# Designing a minibinder against copper resistance protein CopC

The target is copper resistance protein CopC from Neokomagataea, or possibly one domain of it.

Target sequence: MRTKIAILAASFVALSAAPSVQAHAKLLTETPAINASGTAPAQITLNFSEKLVPAFSRVMLKMVSMPGMDMPTPQDVTVKSSVSADGKSLVAVPAEALDAGKYVVEYRAVSVDTHTVKGTYMFTVQ

Starting binder sequence: MSELEKAFVIIKEFIIRIAEFYQKGKISKRLAKMLLRNQKKELKELARDNPGLINKKALKYLKEAKREYRKLKKELA

In silico complex, binder last:
């Protein structure tokens, strides 16, 4: 008679009891999307995996070119940057409709666990 | 030409191009104002951050850029 020693499985559950979860805010989605080309957006939205600290989280917008004119340096575009009511999105609302051109989004997201995520990406307005 | 002198010339030339695009209707008045305000800020920061580099030639180019700034600011008023 072979009695199977399934007891080996016991084993090692204890190790899984200590997984360290890094509570980093991750950019899940953005509108306009990275490298999108289309009509002028009314706002820029970045959705994150975790709640953000509003005082330390922001979006900036810069214009790098337009038809017939490349900017000699990235040009600040006036936006109102805020965190959404659910705390998980950065929203930037331009003061005026965006002109045709290429734009860089610069963001800093500080999660409630105090970790920081930064990034940049581009989109184009036709 | 020093990097600071080049920066002042680039800013002057860009202000002239902003004016041209505005006059041709290629950019809105509000966008032209925003771009021009960025140039004023950049001029101030460059002069503030590079005081030992402002020689006679750099000062000439700074004054030229400020002249173009004032000209366009008046047009956009």
């Amino acid at each position: 008679m072979r009695t199977k020693i399934a007891i080996l499985a016991a084993s090692f559950v204890a190790l899984s009891a200590a997984p360290s979860v890094q509570a980093h805010a991750k950019l899940l989605t953005e509108t306009p999307a990275i490298n999108a080309s289309g009509t002028a957006p009314a706002q820029i939205t970045l959705n994150f995996s975790e709640k953000l600290v509003p005082a330390f989280s922001r979006v900036m917008l810069k214009m790098v070119s337009m038809p017939g004119m490349d900017m000699p340096t990235p040009q600040d575009v006036t936006v109102k940057s805020s965190v959404s009511a659910d705390g998980k999105s950065l929203v930037a609302v331009p003061a005026e409709a965006l002109d045709a051109g290429k734009y860089v989004v610069e963001y800093r997201a500080v999660s409630v666990d105090t970790h920081t995520v930064k990034g940049t990406y581009m989109f184009t307005v036709q | 030409m020093s990097e600071l002198e080049k920066a002042f010339v680039i800013i002057k030339e860009f202000i002239i191009r902003i004016a041209e695009f505005y006059q041709k209707g290629k950019i809105s008045k509000r966008l032209a104002k925003m771009l021009l305000r960025n140039q004023k800020k950049e001029l101030k920061e460059l002069a503030r951050d590079n005081p030992g580099l402002i020689n006679k030639k750099a000062l000439k180019y700074l004054k030229e850029a400020k002249r173009e700034y004032r000209k366009l600011k008046k047009e956009l008023a």

All structures here are computed, and every statement about binding reflects a prediction for the modelled interface rather than a measurement.

## 1. Lysine in place of Asn38

With lysine in place of Asn38, in its second helix, the binder is predicted to bind much more weakly. The asparagine hydrogen-bonds to the target's Gln75 and to the backbone of Asp76. Lysine is longer and can only donate hydrogen bonds, so it probably cannot reproduce that close fit. The variant has no reliable modelled pose, which leaves its contacts unknown. The starting design remains the running best.

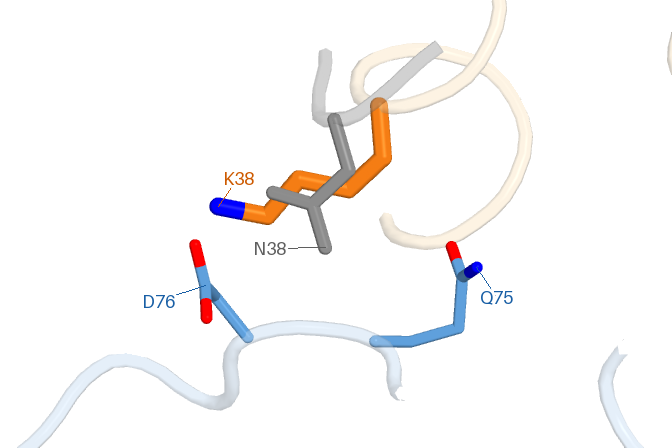
Lysine in place of Asn38 beside target Gln75 and Asp76, with the old side chain in gray, the new one in orange and target residues in blue. These views use one predicted model apiece and draw its polar contacts as dashes; the description keeps to bonds found in a majority of the models.

## 2. Serine in place of Leu35

Serine in place of Leu35, also in the second helix, has a strongly negative predicted effect. Leucine rests against the target's Gln75, while serine hydrogen-bonds to it. Nearby, binder Phe14 loses contact with Gln75 and binder Phe21 with target Met66. The new hydrogen bond apparently cannot make up for the missing nonpolar bulk.

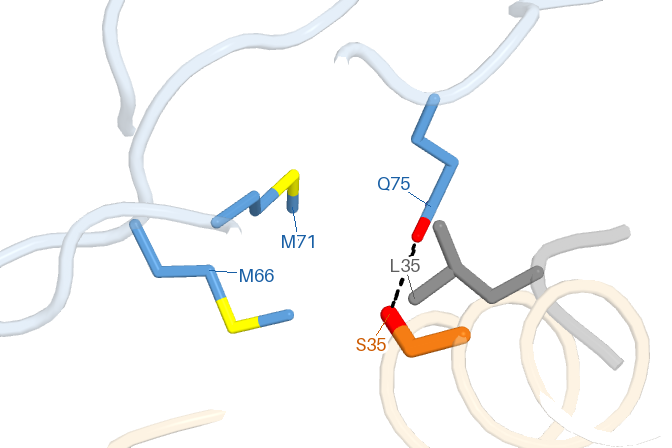
Serine in place of Leu35, with target Met66, Met71 and Gln75.

## 3. Replacements at Phe14, Phe21 and Gln39

This variant has methionine in place of Phe14, tryptophan in place of Phe21 and asparagine in place of Gln39, and its predicted binding is weaker. Both phenylalanines sit in the first helix, against a methionine-rich target loop. Methionine gives up the target's Met69 and picks up Thr73, while tryptophan trades Gly68 for Asp70 and Met71. Asparagine, in the second helix, keeps the hydrogen bond to target Gln75. The whole pose shifts, perhaps to accommodate the new shapes, but no single replacement can be blamed.

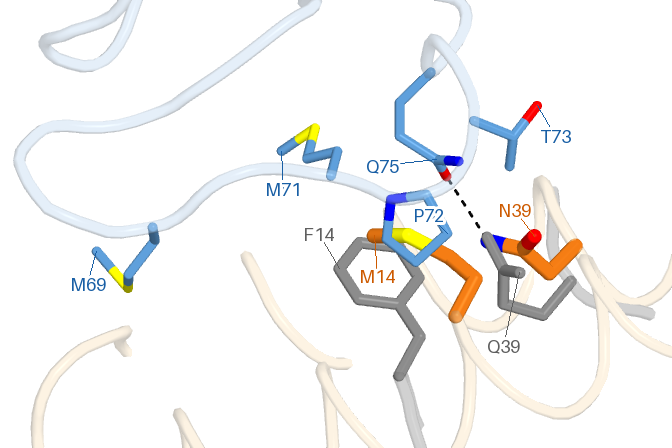
Methionine in place of Phe14 and asparagine in place of Gln39, with target Met69, Met71, Pro72, Thr73 and Gln75.

## 4. Tyrosine in place of Met34

Tyrosine in place of Met34 is predicted to be very damaging. From the second helix, methionine lies against the target's Val77. Tyrosine loses that contact and hydrogen-bonds to target Thr78 instead. A flexible, nonpolar chain seems to suit the valine better than a rigid ring with a polar tip.

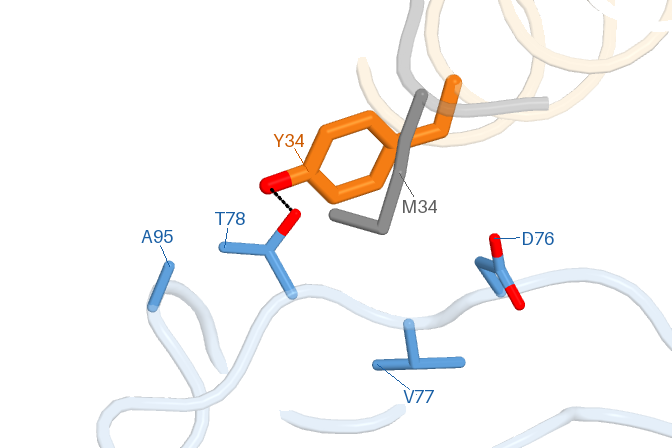
Tyrosine in place of Met34, with target Asp76, Val77, Thr78 and Ala95.

## 5. Threonine in place of Phe21

Predicted binding is weaker with threonine in place of Phe21. The ring spans the target's Met66, Gly68 and Met69, whereas threonine reaches only Met69. Binder Ile27 gains a contact with Met69, but the small, partly polar threonine probably leaves too much of this greasy loop uncovered.

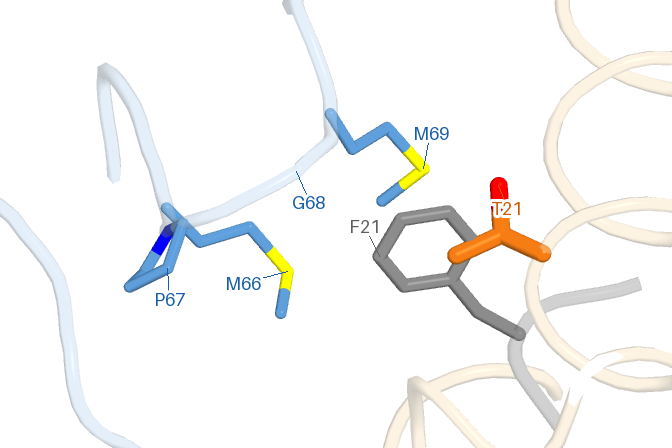
Threonine in place of Phe21, with target Met66, Pro67, Gly68 and Met69.

## 6. Tyrosine in place of Phe14

A variant with tyrosine in place of Phe14 is predicted to bind far more weakly. The ring still meets the target's Met69, Met71 and Pro72, but no longer Gln75. Binder Arg17 also loses its hydrogen bond to the backbone of target Gly68, and binder Phe21 lets go of target Met66. Since the only chemical difference is a hydroxyl, the site may have little room for an extra polar atom.

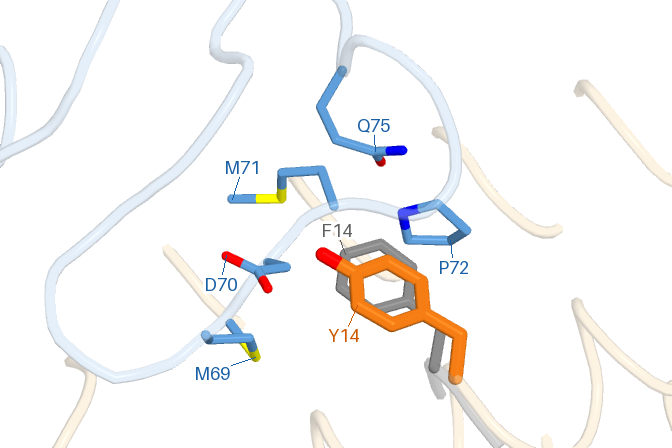
Tyrosine in place of Phe14, with target Met69, Asp70, Met71, Pro72 and Gln75.

## 7. Replacements at Ile10, Phe14 and Arg37

Threonine in place of Ile10, valine in place of Phe14 and glycine in place of Arg37 together have a strongly negative predicted effect. In the first helix, threonine keeps isoleucine's contact with the target's Pro72. Valine also touches Pro72, but falls short of Met69, Met71 and Gln75. Arg37 only grazes target Thr78, and glycine makes no lasting contact and may loosen the second helix. Losing the ring is a plausible cause, though this variant does not isolate it.

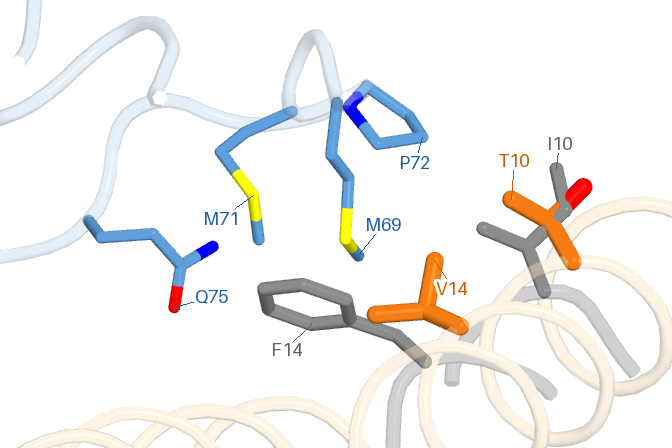
Valine in place of Phe14 and threonine in place of Ile10, with target Met69, Met71, Pro72 and Gln75.

## 8. Arginine in place of Asn38

Arginine in place of Asn38 makes predicted binding much weaker. It still leans on the target's Asp76, but the hydrogen bonds to Gln75 and the Asp76 backbone are gone, as is binder Met34's contact with target Val77. A positive charge looks attractive beside an aspartate, yet no salt bridge forms there. Together with the lysine result, this suggests that the position needs the short reach of an amide.

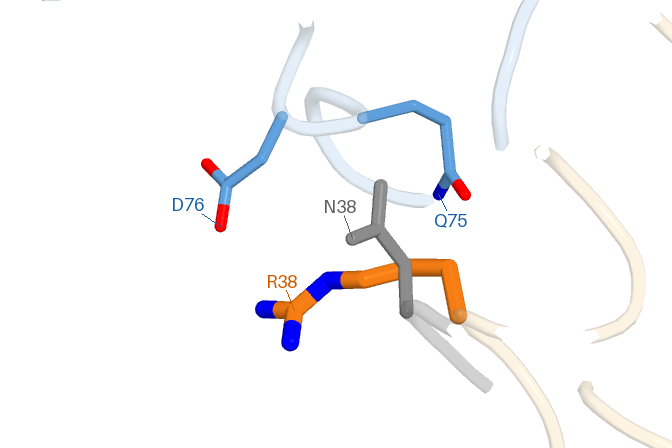
Arginine in place of Asn38, with target Gln75 and Asp76.

## 9. Replacements at Lys6, Lys57 and Lys66

With glutamate in place of Lys6, glutamine in place of Lys57 and methionine in place of Lys66, predicted binding is essentially unchanged. Binder position 6 is in the first helix and the other two are in the third. None holds a lasting contact with the target before or after, which likely explains the tolerance, although binder Phe21 does lose target Met66. These replacements are not carried forward.

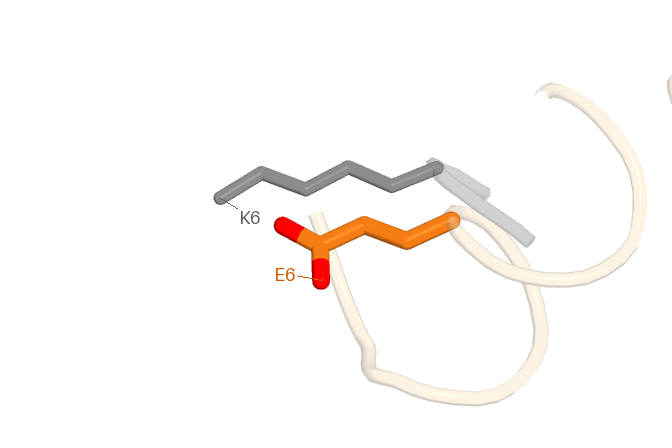
Glutamate in place of Lys6, with no target residue near enough to be drawn.

## 10. Replacements at Phe14, Leu31 and Glu42

Valine in place of Phe14, asparagine in place of Leu31 and aspartate in place of Glu42 are together predicted to be highly damaging. Valine again reaches only the target's Pro72. In the second helix, asparagine keeps leucine's contact with target Asp99 and adds hydrogen bonds to it and to the Ala97 backbone. Aspartate hydrogen-bonds to target Thr73, which glutamate only brushes. Meanwhile, binder Asn38 loses its hydrogen bond to target Gln75. The new polar contacts seem a poor exchange for what is lost, but the three effects cannot be separated.

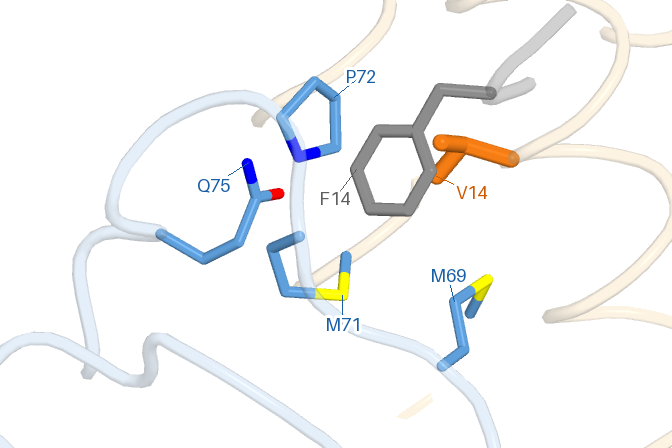
Valine in place of Phe14, with target Met69, Met71, Pro72 and Gln75.

## 11. Replacements at Phe14, Gln39 and Lys41

The binder with tyrosine in place of Phe14, alanine in place of Gln39 and glutamate in place of Lys41 is predicted to bind much more weakly. Its pose is too uncertain for contacts to be read. On chemical grounds, alanine cannot make glutamine's hydrogen bond to the target's Gln75, and glutamate in the second helix could repel target Asp76, which Lys41 lightly touches. The tyrosine, already costly alone, may be explanation enough.

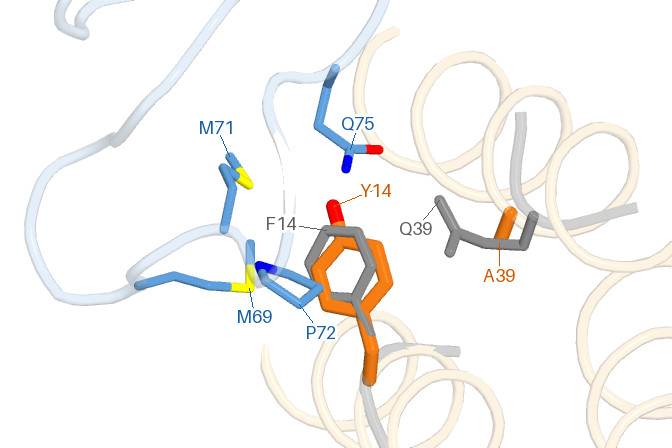
Tyrosine in place of Phe14 and alanine in place of Gln39, with target Met69, Met71, Pro72 and Gln75.

## 12. Replacements at Met34, Gln39 and Lys66

For leucine in place of Met34, methionine in place of Gln39 and glutamate in place of Lys66, the predicted effect is strongly negative. Leucine loses the target's Val77 and only skims Asp76. The new methionine hardly meets target Gln75 and lacks glutamine's hydrogen bond to it. Binder position 66 stays clear of the target. The two second-helix replacements are the likelier causes, and the lost valine contact hints that shape matters at position 34 as well as hydrophobicity.

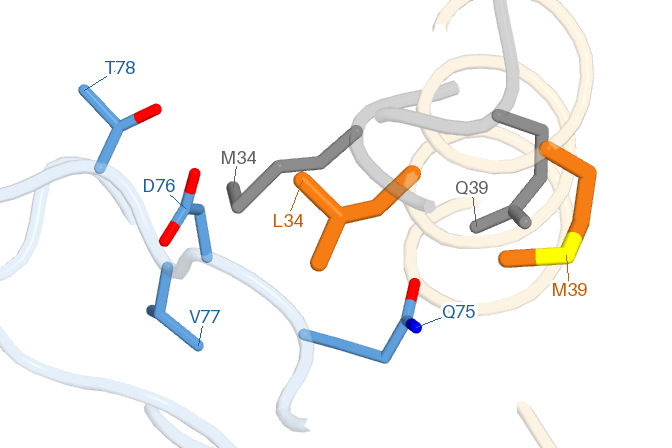
Leucine in place of Met34 and methionine in place of Gln39, with target Gln75, Asp76, Val77 and Thr78.

## 13. Proline in place of Leu35

Predicted binding is far weaker with proline in place of Leu35. Proline still contacts the target's Gln75, but binder Met34 moves from target Val77 to Met63, and binder Phe21 loses target Met66. Proline lacks the backbone NH that a helix needs, so it may distort the second helix. Like serine, it also offers less nonpolar bulk than leucine.

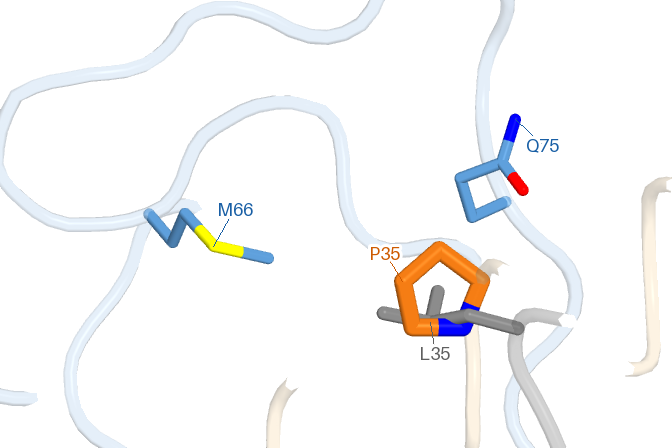
Proline in place of Leu35, with target Met66 and Gln75.

## 14. Replacements at Phe14, Lys26 and Ile27

Combining tyrosine in place of Phe14, tyrosine in place of Lys26 and alanine in place of Ile27 greatly weakens predicted binding. Tyr14 again misses the target's Gln75. In the loop between the binder's first two helices, position 26 only grazes target Met66 with either side chain, and alanine reduces isoleucine's packing on that methionine to a light touch. Because Tyr14 alone causes a large predicted loss, this says little about the loop replacements.

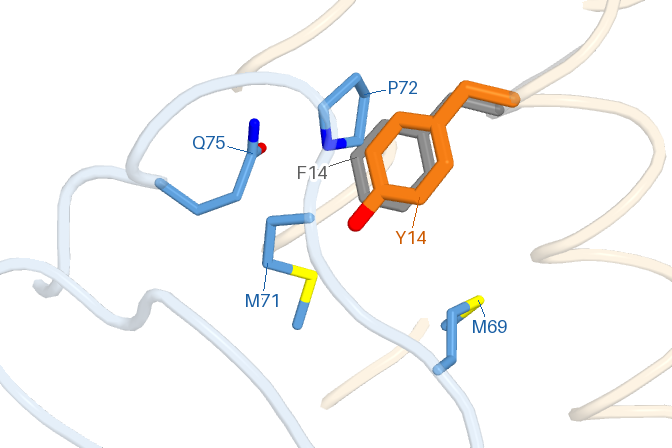
Tyrosine in place of Phe14, with target Met69, Met71, Pro72 and Gln75.

## 15. Proline in place of Ser28

With proline in place of Ser28, the binder is predicted to bind more tightly, and this variant becomes the running best. Both residues make only glancing contact with the target's Asp99. Binder Arg30 gains a salt bridge to Asp99, while binder Phe21 loses target Met66. That bridge also appears in several variants with weaker predicted binding, so the contacts do not really explain the gain. One possibility is that proline stiffens the loop leading into the second helix.

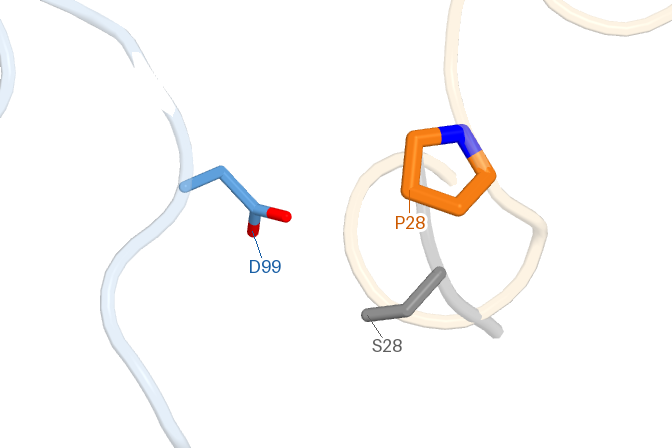
Proline in place of Ser28, with target Asp99.

## 16. Arginine in place of Glu42

Added to the Pro28 design, arginine in place of Glu42 is predicted to be tolerated, with no real gain or loss. Neither side chain has a persistent target contact here, which probably explains why reversing the charge matters so little. Binder Arg30 regains a salt bridge to target Glu96 without evident benefit. The running best keeps Glu42.

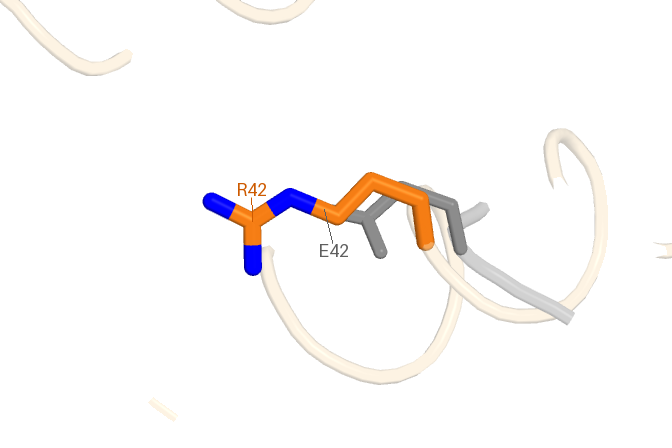
Arginine in place of Glu42, with no target residue within drawing range.

## 17. Replacements at Ile10, Ile11 and Ile27

Threonine in place of Ile10, valine in place of Ile11 and alanine in place of Ile27 are together predicted to be advantageous, giving a new running best. Threonine keeps the contact with the target's Pro72, and neighboring position 11 has no steady target contact either way. Alanine largely withdraws from target Met66, while binder Phe21 regains it. Smaller side chains may let the ring settle against the target loop, but none can be credited individually. Thr10 and Ala27 both appeared earlier alongside replacements of Phe14, which may have masked their effects.

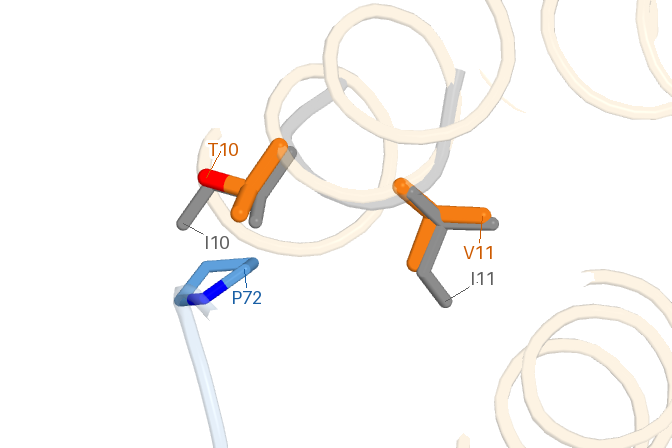
Threonine in place of Ile10 and valine in place of Ile11, with target Pro72.

## The final design

The best design overall carries Thr10, Val11, Ala27 and Pro28. It is predicted to bind much more tightly than the starting design, and its interface is modelled with confidence.

Final binder sequence: MSELEKAFVTVKEFIIRIAEFYQKGKAPKRLAKMLLRNQKKELKELARDNPGLINKKALKYLKEAKREYRKLKKELA

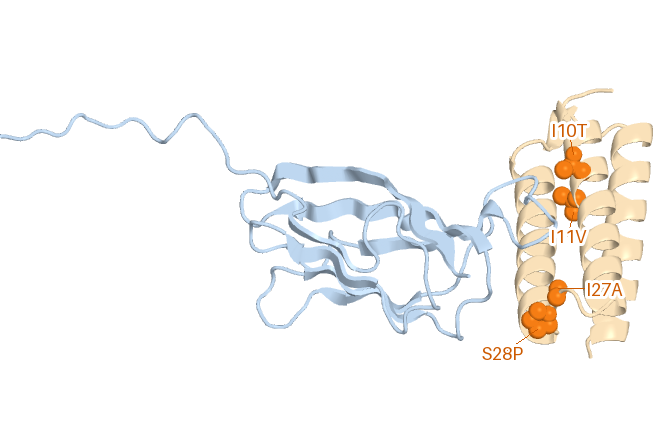
The whole final complex, with the target in pale blue, the binder in pale orange and side chains that differ from the start as orange spheres.

## What this target wants from a binder

The predictions favor nonpolar cover for the target's methionine-rich loop. Binder Phe14 lies against Met69, Met71, Pro72 and Gln75, and binder Phe21 against Met66, Gly68 and Met69. Tyrosine at 14 and threonine at 21 each weaken predicted binding, and no combination that replaces Phe14 fares well.

Along the binder's second helix, they favor flexible Met34 against target Val77, bulky Leu35 against Met71 and Gln75, and the short amide of Asn38 bonded to Gln75 and the Asp76 backbone. They argue against tyrosine at 34, serine or proline at 35, and long positive side chains at 38. The final model also has binder Leu31 against target Met63, Met66 and Asp99, binder Gln39 hydrogen-bonded to Gln75, and salt bridges from binder Arg30 to Asp99 and Lys41 to Asp76, though none of these positions is tested alone.

The predicted gains come at the margins, from proline at binder position 28 and smaller residues at 10, 11 and 27 taken together. The predictions favor adjusting those surroundings while keeping the central side chains, and they do not reward trading nonpolar packing for a new hydrogen bond.